Researcher: The target is a bacterial DUF3850 domain-containing protein: MGKIRELAEKVGKWLDSWLFFGIAEEEDAKTHYIKCEKEFYQDVEEGYKPFEVRKNDRDYRAGDDIVLREYDKDLGVLTGREQRVNIIYFLDKYPGIEPGYCILGIEPY

The starting design is a 67-residue minibinder: GLEDMTSEQLVNLVAALGQAALDSLKAVVKANPGDRNAIARKSHRFRKTIHALKRMLPLIVARDEAQ

Computed backbone of the complex, before any changes:
């Protein structure tokens, strides 16, 4: 009765052991918590805005996560909604990008 | 079909699919040393695949133990 459960546990542990393989090894990918104005927040959530344009004051790198915190600029408050995305592309040196800014390609979880 | 597979065959299939996903990621890492963009995208998608495969394991166990 325990044979399949034992096998499944071994396979699960093996899968877990590889979960973070391939992330550049600065030991851990970082999670960045940033405000996102509610209009853009909705566009990201719906898949219309698969990128962010930000001042790179956070040392963003491909492989990091972002938690977008929905922000109502008119009311000056965080709404309480959040979503997590992964940075799958980083670009900061390209004609037309203001120095100190970057473009972050993002995908949802 | 999958319903005709034994519980052991299903767990082994999960392991085989996990190995295939890992081999694909290893190939990208090897081919693109230091290319964080290429690696990050593949790593993210690999993690999503691993999570999906892991969700199958308790279902296989439950099916097996229901017999």
């Amino acid at each position: 009765m325990g044979k399949i459960r034992e096998l499944a546990e071994k396979v699960g542990k093996w899968l877990d052991s590889w979960l973070f393989f391939g992330i550049a090894e600065e030991e851990d990918a970082k999670t960045h918590y940033i405000k996102c104005e509610k209009e853009f927040y909705q566009d990201v959530e719906e898949g219309y805005k698969p990128f962010e344009v930000r001042k790179n004051d956070r040392d963003y790198r491909a492989g990091d996560d972002i938690v977008l915190r929905e922000y109502d600029k008119d009311l000056g408050v965080l709404t309480g909604r959040e979503q997590r995305v992964n940075i799958i592309y980083f670009l900061d040196k390209y004609p037309g990008i203001e120095p100190g800014y970057c473009i972050l390609g993002i995908e949802p979880y | 079909g999958l319903e005709d597979m034994t519980s052991e065959q299903l767990v082994n299939l999960v392991a085989a699919l996990g190995q295939a996903a890992l081999d694909s990621l290893k190939a990208v890492v090897k081919a693109n040393p230091g290319d964080r963009n290429a690696i990050a995208r593949k790593s993210h998608r690999f993690r999503k695949t691993i999570h999906a495969l892991k969700r199958m394991l308790p279902l296989i166990v439950a099916r097996d133990e229901a017999q």

Where do they meet?

Modeller: The binder's two helices lie along a helical stretch of the target that presents Val11, Trp14, Leu15, Trp18 and Leu19. Binder helix 2 also reaches the target's loop residue Ala62, strand residues Asn86 to Phe90, and terminal Tyr109. Every structure and outcome here is a computer prediction, not a measurement.

Researcher: The first trial mutates binder Ser7 to Pro, Leu22 to Arg and His51 to Ile. Does it bind less or more avidly than the start?

Modeller: About equally avidly, by prediction. The three positions keep their respective target partners, Ile4, Trp18 and Leu19. Elsewhere the binder gains polar contacts with target Glu26 and loses contacts with target Phe21. The tie could conceal opposing effects, and the start remains the running best.

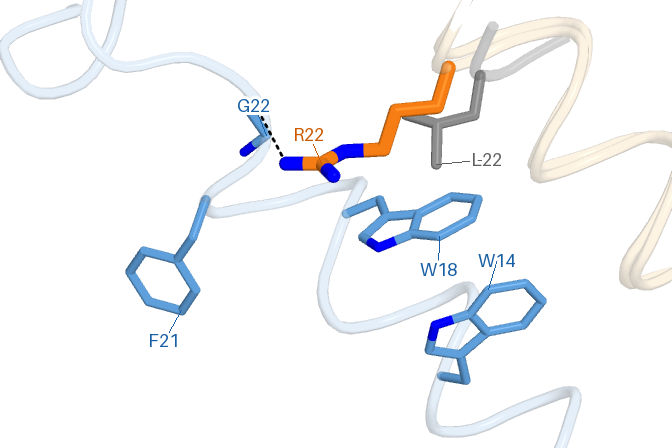
Leu22 to Arg near target Trp14, Trp18 and Phe21, with the old side chain gray, the new one orange and target residues blue. The close-ups each come from a single predicted structure, whose polar contacts are dashed; the text counts only contacts that most of the models share.

Researcher: Does the His44 to Lys variant hold on more tightly?

Modeller: Seemingly not; its predicted grip loosens. Binder His44 nestles among target Asn86, Ile88, Glu107 and Tyr109 and hydrogen-bonds to the backbone of target Pro108. Lysine finds no lasting partner, and the binder shifts. A compact ring probably suits this niche better than a flexible chain.

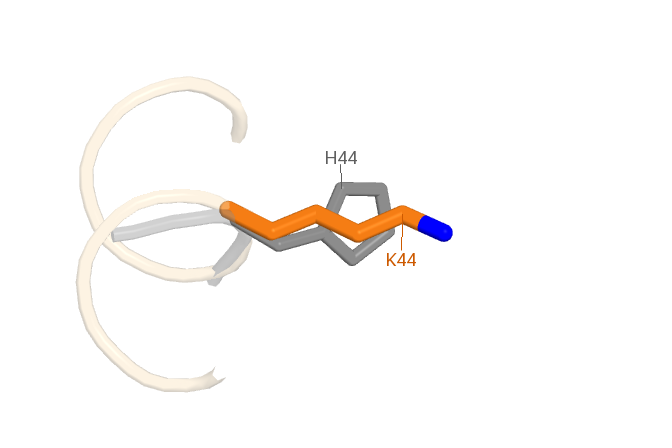
His44 to Lys, with the old binder laid onto the new pose and no target residue close enough to draw.

Researcher: True or false: Ala40 to Ser would outperform the running best.

Modeller: False, the two are predicted to tie. Serine keeps alanine's contact with target Ala62 and adds hydrogen bonds to the backbone there and at Gly63. These may merely repay the cost of taking a hydroxyl out of water.

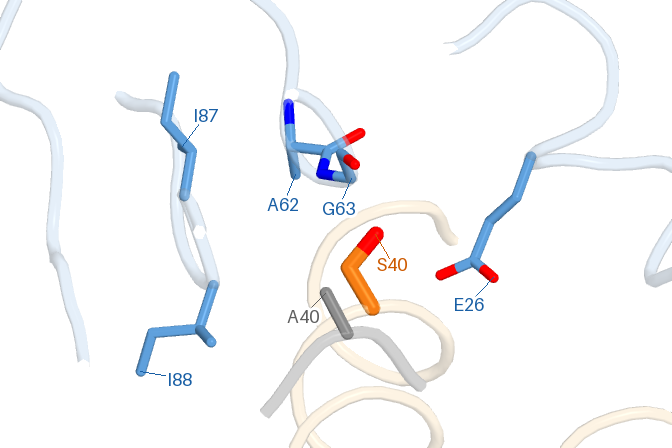
Ala40 to Ser beside target Ala62, Gly63 and Ile88.

Researcher: How does Ala15 to Trp alter recognition of the target?

Modeller: Predicted recognition is essentially unchanged. Alanine touches target Val11, and the larger ring reaches target Trp14 too. Helix 1 apparently has room for bulk here without needing it.

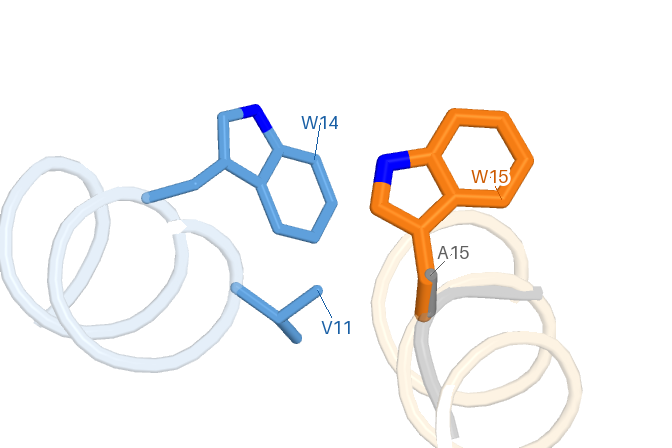
Ala15 to Trp beside target Val11 and Trp14.

Researcher: Would Leu53 to Ala count as affinity-maturing?

Modeller: No, predicted affinity stays flat. Binder Leu53 only grazes target Leu15, so shortening it probably sacrifices little. None of the mutations so far is kept.

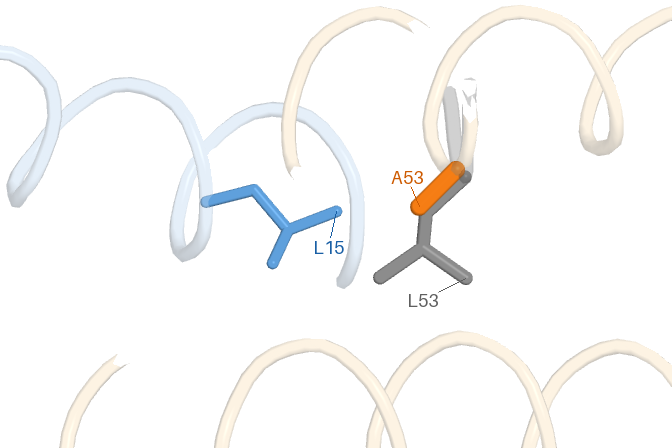
Leu53 to Ala near target Leu15.

Researcher: Does Arg47 to Lys gain or lose affinity against the running best?

Modeller: It gains predicted affinity and becomes the running best. Arginine lies against target Leu19 and Phe20, while lysine retains only Leu19. Elsewhere, binder Leu25 meets target Ile23 and binder Arg36 pairs with target Asp28. The slimmer side chain may let the neighbouring target loop settle differently while preserving the positive charge.

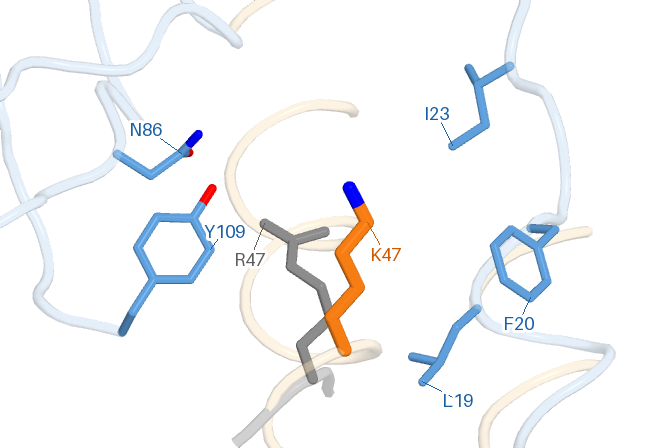
Arg47 to Lys among target Leu19, Phe20, Ile23 and Tyr109.

Researcher: The next trial adds Ala21 to Ser, His51 to Ile and Met56 to Arg. Is binding less or more avid?

Modeller: More avid, as modelled, and all three are carried forward. Binder positions 21 and 56 have no persistent target contact before or after. Ile51 keeps histidine's contact with target Leu19 and adds Tyr109, which binder Lys47 and Lys48 now touch too. A hydrophobic side chain plausibly suits that spot, but this trial cannot apportion credit.

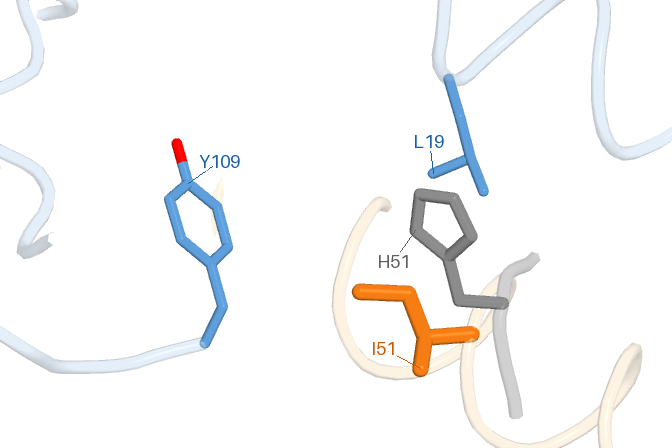
His51 to Ile beside target Leu19 and Tyr109.

Researcher: Does Phe46 to Tyr tighten the hold?

Modeller: Seemingly not; the modelled hold weakens. Binder Phe46 rests against target Trp18, whereas tyrosine has no stable target contact. The added hydroxyl may be hard to accommodate in these nonpolar surroundings.

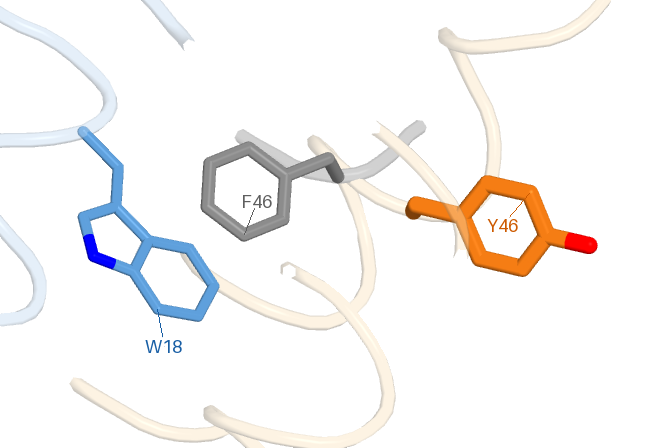
Phe46 to Tyr near target Trp18.

Researcher: True or false: Lys47 to Phe would beat the running best.

Modeller: False, it is predicted to fall far short. Lysine lies along target Leu19 and Tyr109. Phenylalanine only brushes these and nearby residues, and binder Phe46 loses target Trp18. The rigid, uncharged ring seems to fit poorly and disturb its neighbour.

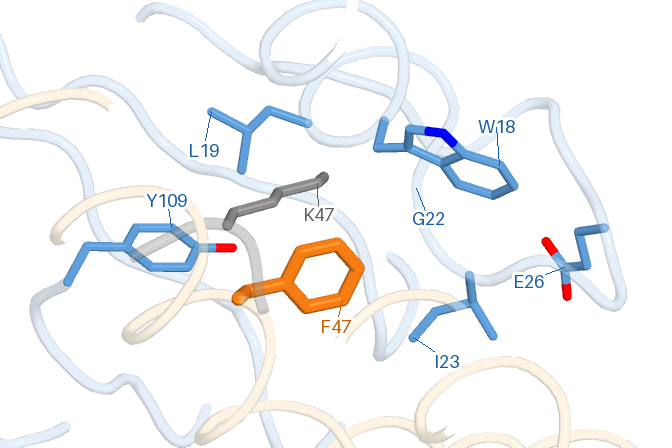
Lys47 to Phe among target Trp18, Leu19, Ile23 and Tyr109.

Researcher: What does Lys54 to Phe do to recognition?

Modeller: Predicted recognition stays about the same, so lysine remains. Phenylalanine gives up the salt bridge to target Asp16, keeps target Leu15 and adds target Gly12. Nonpolar contact may compensate for the lost charge pair.

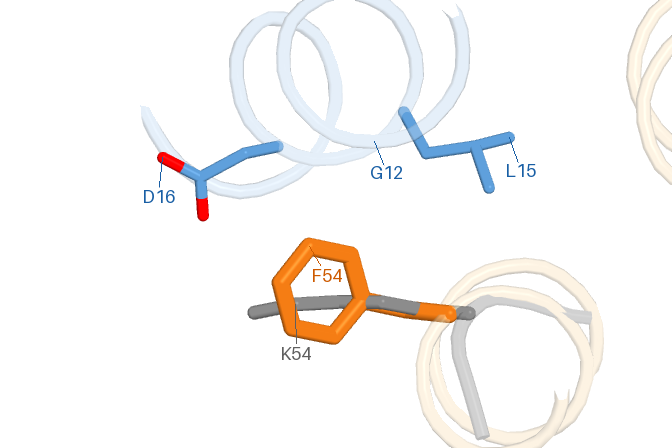
Lys54 to Phe near target Gly12, Leu15 and Asp16.

Researcher: Would Leu22 to Arg, now as a single mutation, mature affinity?

Modeller: Yes, predicted affinity rises, making this the running best. Arginine preserves leucine's contact with target Trp18 and adds a salt bridge to target Glu25, while binder Arg36 pairs with target Glu27. Its long stem and charged tip seem to suit an aromatic ring beside an acidic loop. That Glu25 bridge is absent in the first trial, where the accompanying sequence differs.

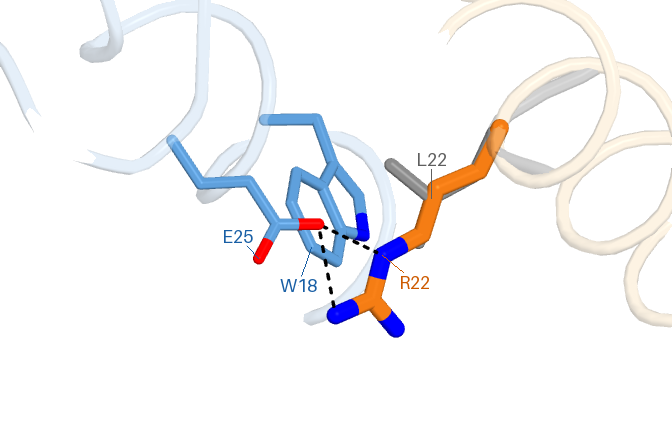
Leu22 to Arg beside target Trp18 and Glu25.

Researcher: Do Gln19 to Asn, Arg22 to Glu and Glu65 to Lys together gain or lose affinity?

Modeller: They lose predicted affinity. Binder Asn19 still touches target Trp14, and binder Glu22 still touches target Trp18. However, the charge reversals remove the salt bridges to target Glu25 and Arg5, with binder Lys65 meeting target Met1 instead. Lost charge pairing is a plausible cause, though no single mutation can be blamed.

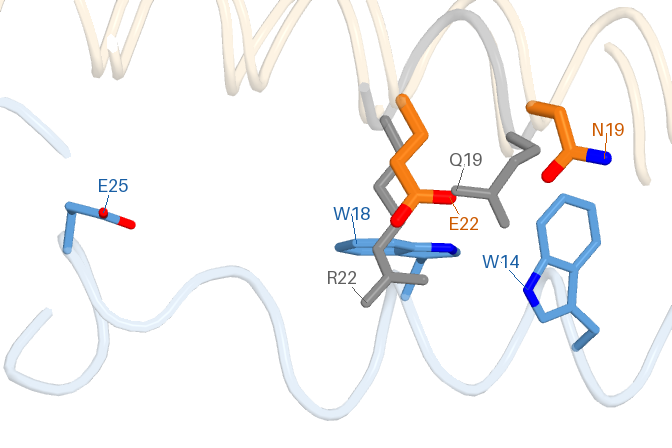
Arg22 to Glu and Gln19 to Asn near target Trp14, Trp18 and Glu25.

Researcher: Does Lys26 to Ile bind less or more avidly than the running best?

Modeller: Far less avidly, the prediction says. Binder Lys26 forms a salt bridge with target Glu25, whereas isoleucine merely skims target Ile23. Binder Arg22 and Arg36 lose their bridges to that loop too, suggesting that these positive charges hold it cooperatively.

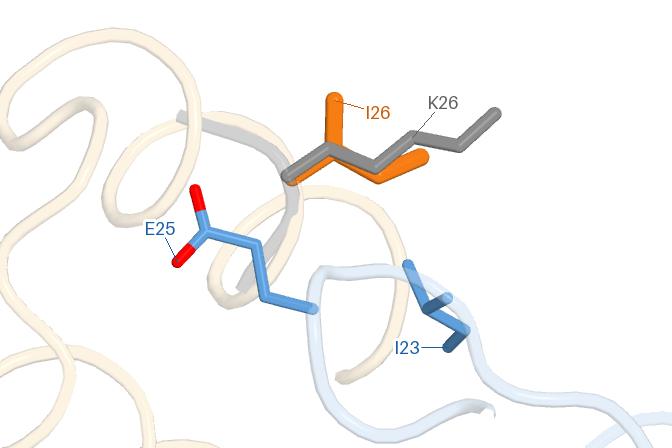
Lys26 to Ile near target Ile23 and Glu25.

Researcher: Does the Arg22 to Ile variant grip more tightly?

Modeller: Seemingly not; its predicted grip loosens greatly. Isoleucine touches target Trp14 as well as Trp18 but cannot pair with target Glu25, and binder His44 and Lys47 lose hydrogen bonds. Charge probably matters, though shape may too, since uncharged leucine is less costly here.

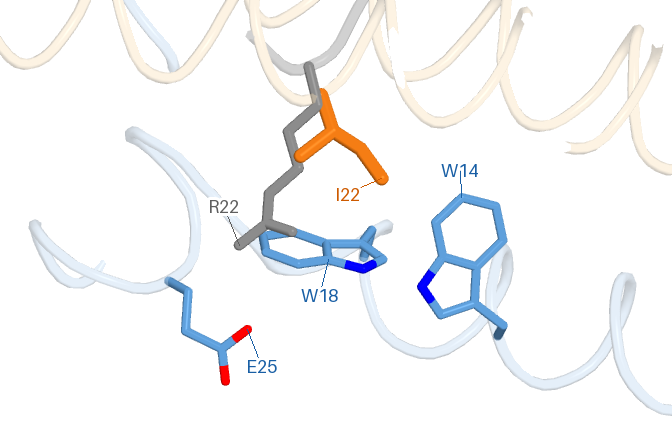
Arg22 to Ile near target Trp14, Trp18 and Glu25.

Researcher: True or false: returning Lys47 to Arg would outperform the running best.

Modeller: False, it would underperform by a wide predicted margin. Arginine gains a salt bridge to target Asp65 and hydrogen bonds to target Gly63 and Tyr109. Yet lysine's bond to the backbone of target Phe21 disappears, as does binder Arg22's bridge to target Glu25. Arginine's extra contacts may come at the expense of the loop's fit, consistent with the earlier preference for lysine.

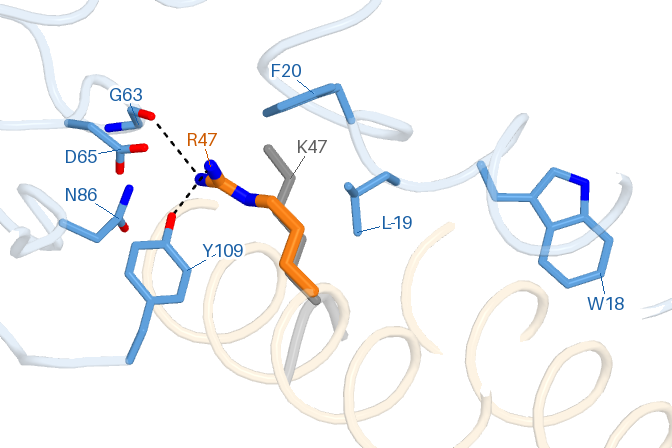
Lys47 to Arg among target Leu19, Phe20, Gly63, Asp65 and Tyr109.

Researcher: How does Gln19 to Trp affect recognition?

Modeller: Predicted recognition worsens. Glutamine touches target Trp14, but the new ring moves to target Trp18, and binder Arg22 loses its bridge to target Glu25. The bulk may crowd Arg22, which also uses that target tryptophan.

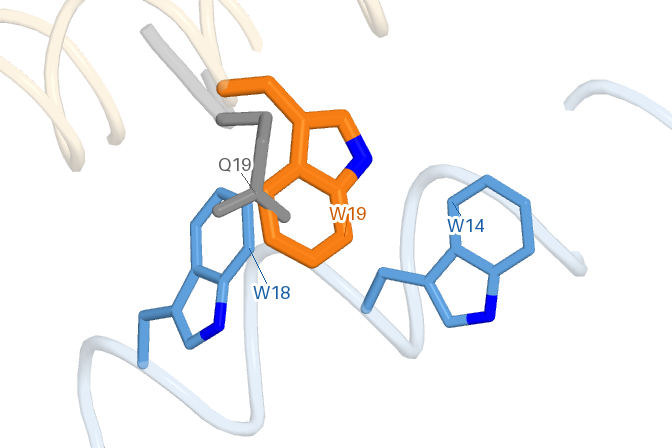
Gln19 to Trp beside target Trp14 and Trp18.

Researcher: Would Arg22 to Val, Asn37 to Trp and Ala40 to Ile together be affinity-maturing?

Modeller: No, they sharply erode predicted affinity. Binder Val22 keeps target Trp18 but loses the Glu25 bridge. Binder Trp37 touches target Ile88 and Tyr89 but lacks asparagine's hydrogen bond to the Phe90 backbone. Binder Ile40 keeps target Ala62, trading Ile88 for Gly63, and the whole binder shifts. Lost polar contacts and added bulk may both contribute.

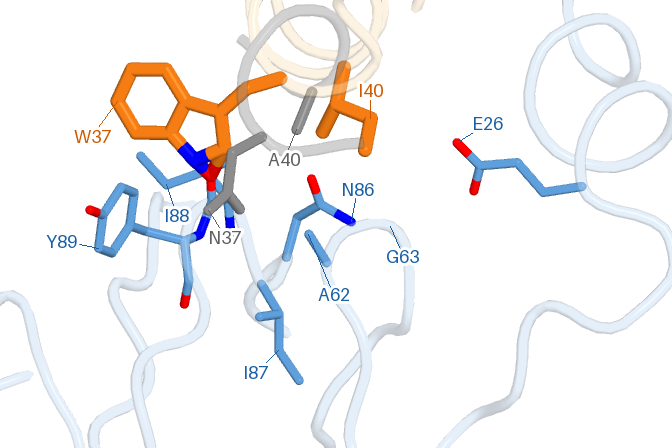
Ala40 to Ile and Asn37 to Trp near target Ala62, Gly63, Ile88 and Tyr89.

Researcher: Which design is best overall?

Modeller: The one carrying Ala21 to Ser, Leu22 to Arg, Arg47 to Lys, His51 to Ile and Met56 to Arg. It has a confidently modelled interface and is predicted to bind far better than the start: GLEDMTSEQLVNLVAALGQASRDSLKAVVKANPGDRNAIARKSHRFKKTIIALKRRLPLIVARDEAQ

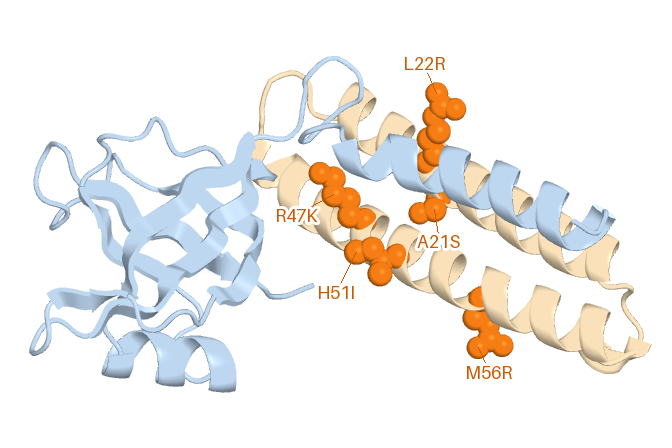
The final complex, with the target pale blue, the binder pale orange and side chains that differ from the start as orange spheres.

Researcher: What does this target want from a binder?

Modeller: The predictions favor nonpolar cover along its helix, with positive charge facing the adjoining acidic loop. Binder Val11, Phe46, Ile50, Ile51 and Leu57 supply the cover, although of these only positions 46 and 51 are probed. Binder Arg22 and Lys26 pair with target Glu25, and binder Arg36 with target Glu27. Position 47 prefers lysine, lying against target Leu19 and Tyr109, and position 44 prefers histidine against the strands. Nearby, the best design keeps a hydrogen-bonding asparagine at 37 and a small residue at 40.

Binder positions 15, 53 and 54 tolerate the substitutions tried, without benefit. The predictions argue against isoleucine at 22 or 26, tryptophan at 19, lysine at 44, tyrosine at 46, and arginine or phenylalanine at 47. They also disfavor new local contacts that come at the cost of the charge pairs with the target's acidic loop.